Q: The target is a bacterial muconolactone isomerase domain-containing protein: MALFAVLATQAPAAGEREVFLRRLPEGFAYTKELVDKGVIRHSWIRVGASGGLNIYDVDSHEELLSVLYSNPVSPHLRFEVIPLAEPESFDPAAYLSKWNAKTRNDSVGEAAHVH

The starting antibody Fv, numbered sequentially along each chain, is: VH: EVQLVESGGGLVQPGGSLKLSCAASGFTFSDYPMNWVRQAPGKGLEWVARIRSGSNSYDTYYADSVKDRFTISRDDSKNTAYLQMNNLKTEDTAVYYCARIQRVPFDKEEYWGQGTLVTVSS VL: QTVVTQEPSLTVSPGGTVTLTCGSSTGAVRRGLYLNWVQQKPGQAPRGLIGSGNVRLSGTPARFSGSLLGGKAALTLSGVQPEDEAEYYCLLSYNNGWVFGGGTKLTVL

The two are predicted to dock like this:
Amino acid sequence: MALFAVLATQAPAAGEREVFLRRLPEGFAYTKELVDKGVIRHSWIRVGASGGLNIYDVDSHEELLSVLYSNPVSPHLRFEVIPLAEPESFDPAAYLSKWNAKTRNDSVGEAAHVH
Amino acid sequence: EVQLVESGGGLVQPGGSLKLSCAASGFTFSDYPMNWVRQAPGKGLEWVARIRSGSNSYDTYYADSVKDRFTISRDDSKNTAYLQMNNLKTEDTAVYYCARIQRVPFDKEEYWGQGTLVTVSS
Amino acid sequence: QTVVTQEPSLTVSPGGTVTLTCGSSTGAVRRGLYLNWVQQKPGQAPRGLIGSGNVRLSGTPARFSGSLLGGKAALTLSGVQPEDEAEYYCLLSYNNGWVFGGGTKLTVL
Repeated sequence: MALFAVLATQAPAAGEREVFLRRLPEGFAYTKELVDKGVIRHSWIRVGASGGLNIYDVDSHEELLSVLYSNPVSPHLRFEVIPLAEPESFDPAAYLSKWNAKTRNDSVGEAAHVH
Repeated sequence: EVQLVESGGGLVQPGGSLKLSCAASGFTFSDYPMNWVRQAPGKGLEWVARIRSGSNSYDTYYADSVKDRFTISRDDSKNTAYLQMNNLKTEDTAVYYCARIQRVPFDKEEYWGQGTLVTVSS
Repeated sequence: QTVVTQEPSLTVSPGGTVTLTCGSSTGAVRRGLYLNWVQQKPGQAPRGLIGSGNVRLSGTPARFSGSLLGGKAALTLSGVQPEDEAEYYCLLSYNNGWVFGGGTKLTVL
């Protein structure tokens, strides 16, 4: 599952705030359309910042790029893209095992060089 | 060039089962979602199922009309998609196409097979 | 249940211009993303024609163009040829799947 958390922050250029506000309803309508299509899994307004948090479910980086910059208010938004993985994609025990094997191999290599 | 070749169609009784295959060549199959689309005789196209690539955990989606009876799957090592159809009904009679349907603006390619006929009748 | 609606049939003279439309029961079609057009001639498999609202797919003649018109998707054929006689389907994405319209039978007379 290629999920991306995308933080959107309102960042209209100086003198463009009215243009942004006039178009903002189009931006919300676009977001609702993407929710209906299954492209956005979840959509939230950020309580402590001017903007939103959306979880995108797309097939590729190229798809995400197209989706973000097709938003009618995207010229007034700054995006921070956070790729996500399921917790099950990370196995702490396997990771620890590889770390321990690397540590043992480094110690064996050092001993071999001494001899 | 690019080919999608469906197989496994035939005549089956109501309540029966059938498994369709879609063999792909000419593109990197494992990179793309695959779809099954059907067309009943004299009717329009109906989307049936979609399976995503391994980068999307092979997630699957189904039309309500086939949910819980049909299972889409893929074997990327064989460049093949499958449609397992169980508890078949007469309304499932159709030509079944597999397709790589265009989804992003940068992709200018879409491919369809020639279809395989499934007939469900007593 | 989402319904995608197309004109059942349209007629155009050779060399003429015709516009096919595609509406959604879920609301206005505002963007071209996840909006495709497929051509199917009698006895043949479907062929992708337009993707992403206005992107001509490989092999699609320049006389075909996609757009948005009055809250619907639109496919415009300019300078229609006899070989354009076919059934045309639009499809829209819904819940990570697709919904096809009922198709428009285009007759060239």

A: All structures and binding effects here are computed rather than measured.

Q: Heavy R52 in CDR-H2 forms salt bridges with target D57 and D59 and hydrogen-bonds to the V58 backbone. Does heavy R52F help or harm binding?

A: It is predicted to harm it greatly. No reliable pose emerges, probably because phenylalanine cannot pair with the aspartates.

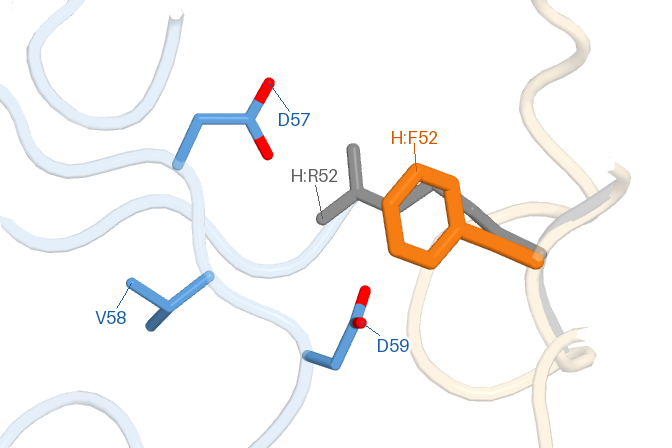
Heavy R52F on the earlier pose, with the old side chain gray, the new one orange, and target D57, V58 and D59 blue. Only one of the repeated predictions is pictured each time, with dashes for its possible hydrogen bonds; only those that persist from model to model count as bonds in the text.

Q: Light L33 in CDR-L1 rests against target S66, V67 and S70. Suppose light L33H is introduced?

A: Little change is expected. Histidine only grazes target Y30 and K37, but light S93 gains packing against K37, perhaps compensating.

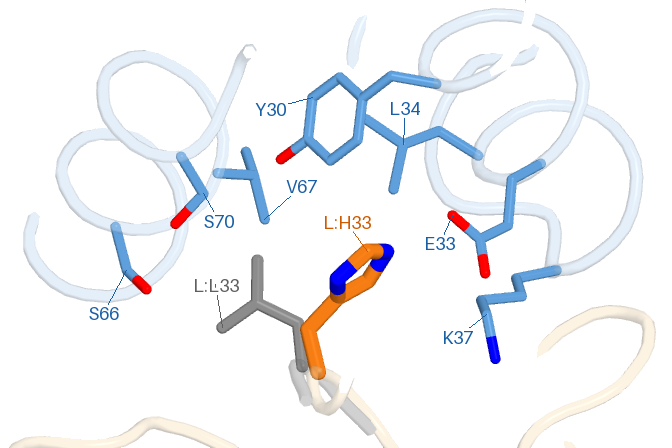
Light L33H with target Y30, K37, S66, V67 and S70.

Q: Heavy V104 in CDR-H3 lies against target E63. How does binding shift with heavy V104S?

A: Predicted binding hardly shifts. Serine brushes target E62 and E63. Heavy R103 loses its bridge to target D59 while heavy S55 gains a backbone hydrogen bond to target A2, possibly an even trade.

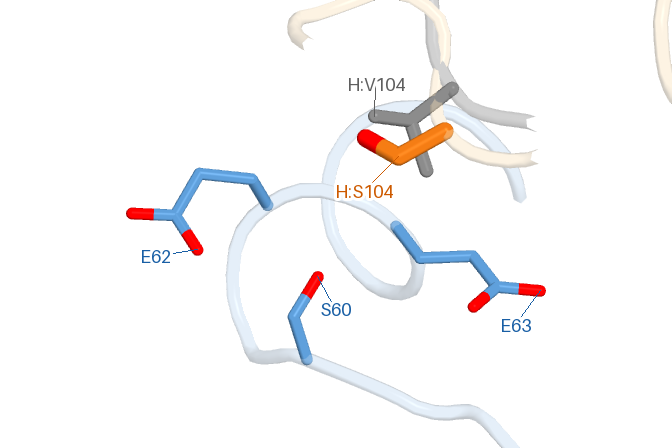
Heavy V104S with target S60, E62 and E63.

Q: Heavy N56 in CDR-H2 hydrogen-bonds to the target backbone at M1 and V58. Is heavy N56V favourable?

A: It is modelled as neutral. Valine loses both bonds, but heavy R52 engages target D57 and V58 more closely, which may offset that.

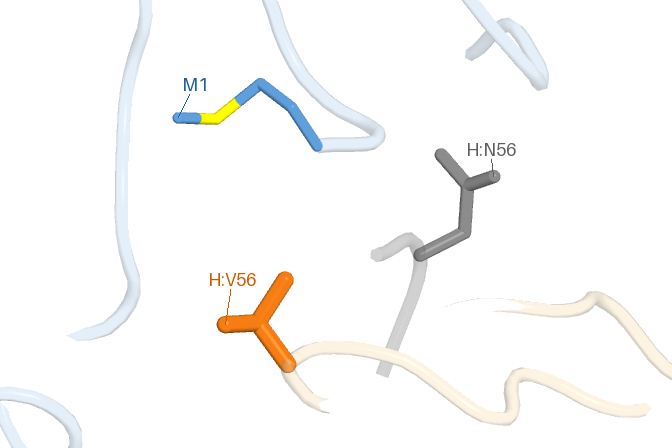
Heavy N56V near target M1, with the old binder laid onto the new pose.

Q: Does heavy R52Y, replacing the arginine that bridges target D57 and D59, help or harm?

A: It harms predicted binding severely, leaving no dependable pose. Tyrosine's hydroxyl apparently cannot stand in for a positive charge.

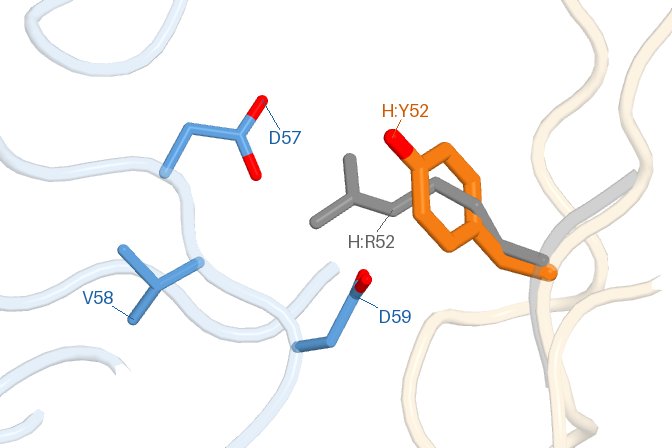
Heavy R52Y on the earlier pose, with target D57, V58 and D59.

Q: What would happen with heavy R52V/N56Y, which changes both that arginine and the asparagine bonded to target M1 and V58?

A: Binding is expected to weaken sharply. The complex is too uncertain to read contacts from. Losing the arginine is a plausible cause, though this variant does not separate the substitutions.

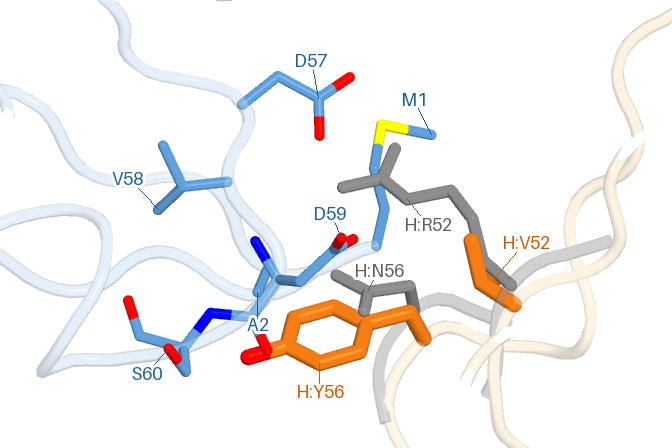
Heavy R52V/N56Y on the earlier pose, with target M1, D57, V58 and D59.

Q: Light Y94 in CDR-L3 leans on target D36. How does binding shift with heavy R52S/light Y94R, which also replaces the aspartates' partner?

A: It shifts far downward in the prediction, with no trustworthy pose. An arginine on another loop presumably cannot replace heavy R52, and the effect of light Y94R alone is unknown.

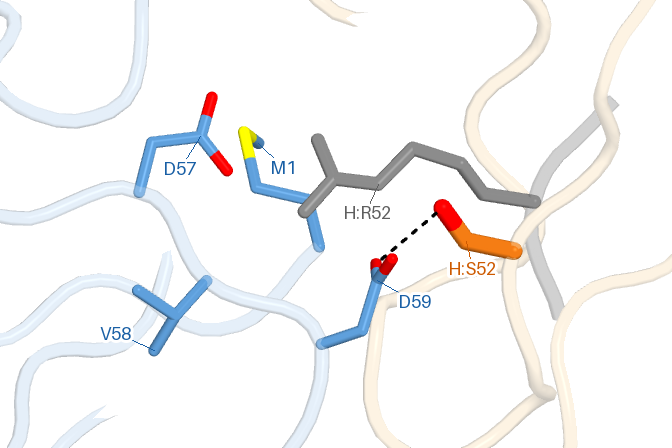
Heavy R52S with target M1, D57, V58 and D59.

Q: Light R30 in CDR-L1 only skims target A29 and E33. Is light R30S favourable?

A: Yes, it is predicted to be favourable, and this variant becomes the current lead. Serine hydrogen-bonds to target E33 through both backbone and side chain, so a small polar residue seems to fit this helix better. Light S93 also gains contacts with target K37. These gains apparently outweigh losing heavy R103's salt bridges and heavy R52's bond to target V58.

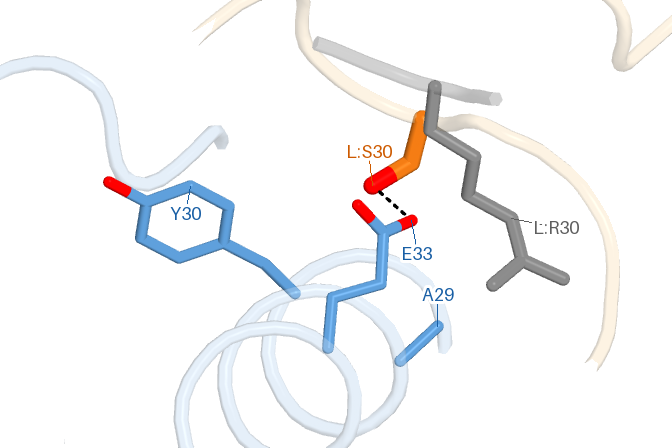
Light R30S with target A29, Y30 and E33.

Q: In the current lead, heavy R52 still bridges target D57 and D59, while heavy D59 in CDR-H2 grazes target M1 and R41. Does heavy R52I/D59R help or harm?

A: It harms computed binding. Isoleucine makes scant contact, but heavy R59 bridges target D57 and bonds to the M1 and V58 backbones. That may partly replace the lost arginine, although it puts positive charge near target R41.

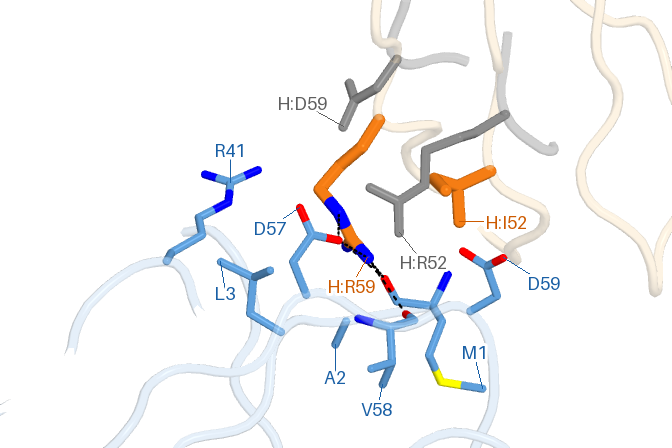
Heavy R52I/D59R with target M1, R41, D57, V58 and D59.

Q: Suppose heavy R52N puts a polar amide opposite those target aspartates instead?

A: Binding is expected to weaken greatly, and no credible pose results. Polarity without arginine's charge and reach seems insufficient.

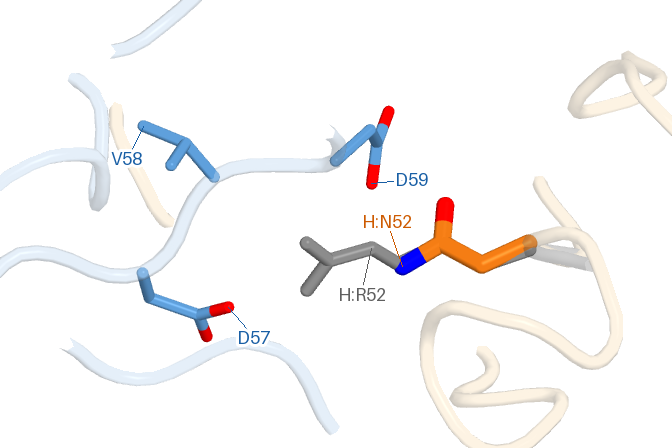
Heavy R52N on the earlier pose, with target D57, V58 and D59.

Q: Light Y94 now only brushes target D36 and K37. How does binding shift with light Y94Q?

A: Modelled binding stays about level. Glutamine bonds to the target D36 backbone while light S93 loses its bond to target K37, so the changes may cancel.

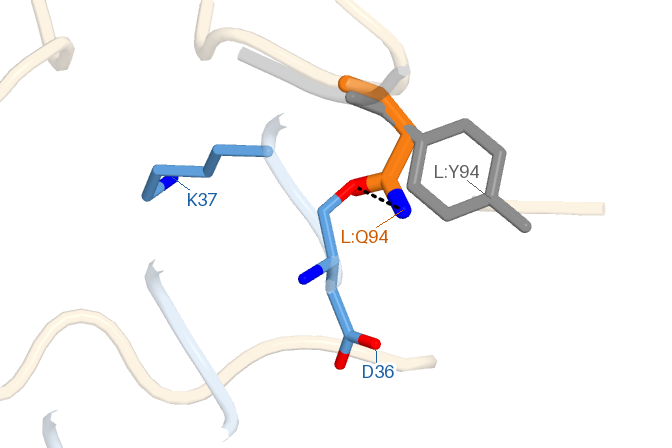
Light Y94Q with target D36 and K37.

Q: Light S93 in CDR-L3 touches target K37 and bonds to its backbone, beside the loosely engaged light Y94. Is light S93L/Y94N favourable?

A: Yes, the prediction is favourable, making this the current lead. Leucine lies against target K37, plausibly along its hydrocarbon stretch, and asparagine makes little contact. Heavy R103 regains its bridges to target D59 and E63, while heavy R50 loses its bridge to target D59 and light N96 its bond to target G38. Neither substitution can be credited alone.

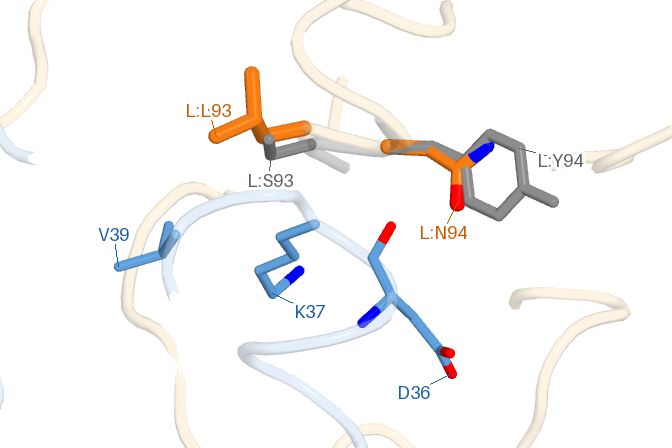
Light S93L/Y94N with target D36, K37 and V39.

Q: Heavy R52I/light L93Q replaces the arginine at target D57 and D59 and the leucine against target K37. Does it help or harm?

A: It is predicted to harm binding badly. With no reliable pose, the glutamine's share is unclear, but the result fits the other losses of heavy R52.

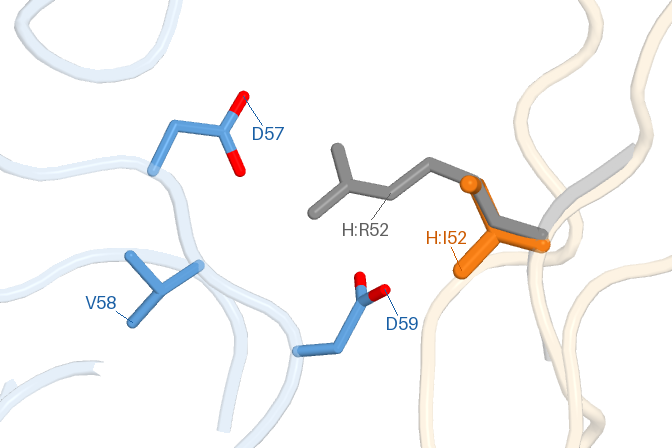
Heavy R52I on the earlier pose, with target D57, V58 and D59.

Q: Light R31 in CDR-L1 contacts target Y30 and P72, bonds to the S70 backbone and sits near target R23. What would light R31T do?

A: Binding is expected to improve, and this becomes the current lead. Threonine nestles against target Y30 and E33, and its backbone bonds to E33. Relieving repulsion from target R23 probably contributes too.

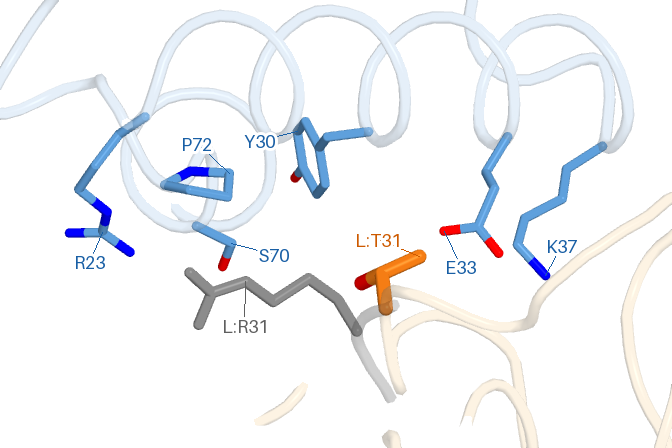
Light R31T with target R23, Y30, E33, S70 and P72.

Q: In CDR-H2, heavy S55 now skims target M1, A2 and D59, and heavy D59 grazes target M1. How does binding shift with heavy S55T/D59F?

A: No real shift is predicted. Threonine makes a backbone hydrogen bond with target M1, and phenylalanine rests against it. Contacts with a possibly mobile chain end may be worth little.

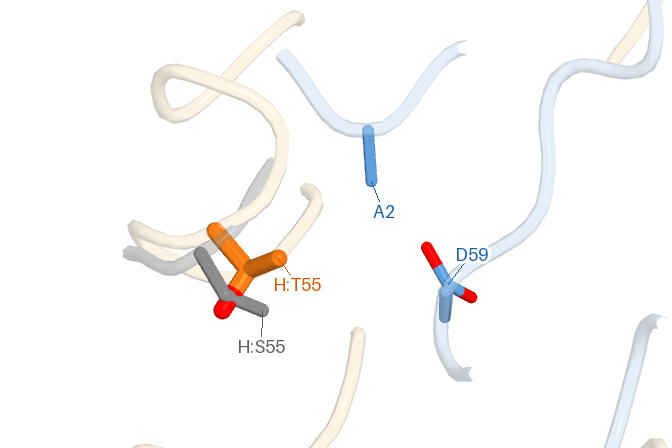
Heavy S55T with target A2 and D59.

Q: Heavy F106 in CDR-H3 lies against target E62. Light Y34 in CDR-L1 sits among target K37, V39, E63 and V67, hydrogen-bonding to E63. Is heavy F106L/light Y34K favourable?

A: No, it is modelled as strongly unfavourable, without a dependable pose. Lysine may fit poorly beside target K37 and the valines, but either lost ring could matter.

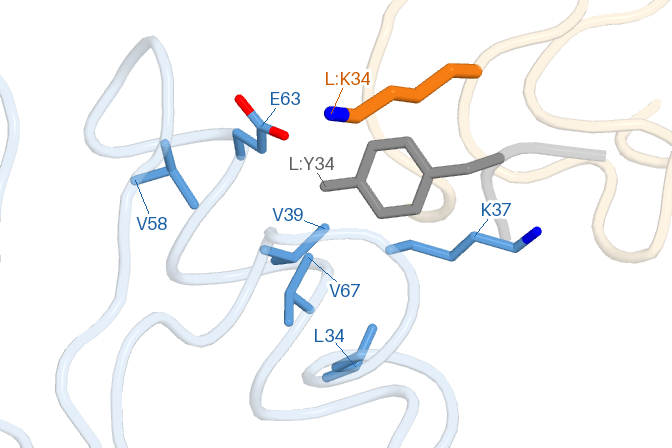
Light Y34K with target K37, V39, E63 and V67.

Q: Which design ranks best overall?

A: The one carrying light R30S/R31T/S93L/Y94N, with the heavy chain unchanged. Its predicted binding is far better than the start's, with moderate confidence in the interface: VH: EVQLVESGGGLVQPGGSLKLSCAASGFTFSDYPMNWVRQAPGKGLEWVARIRSGSNSYDTYYADSVKDRFTISRDDSKNTAYLQMNNLKTEDTAVYYCARIQRVPFDKEEYWGQGTLVTVSS VL: QTVVTQEPSLTVSPGGTVTLTCGSSTGAVSTGLYLNWVQQKPGQAPRGLIGSGNVRLSGTPARFSGSLLGGKAALTLSGVQPEDEAEYYCLLLNNNGWVFGGGTKLTVL

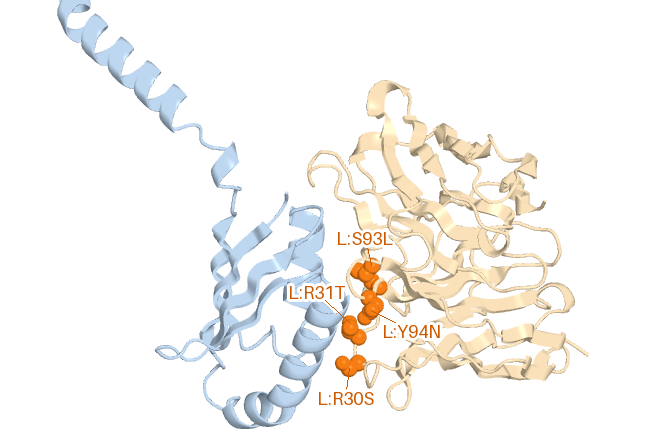
The final complex, with the target pale blue, the binder pale orange and side chains that differ from the start as orange spheres.

Q: What does this target want from a binder?

A: The predictions favour positive charge facing target D57, D59 and E63, above all arginine at heavy 52, supported by heavy R50 and R103. Near target E33, they prefer small polar residues at light 30 and 31 that permit close hydrogen bonding. They also favour light L93 and N94 as a pair beside target K37, whose backbone is held by light N95 and N96.

They argue against replacing heavy R52, removing the rings of light Y34 and heavy F106 together, or placing arginine near target R23. Light 33 and heavy 55, 56 and 104 appear more tolerant, though few alternatives are sampled there.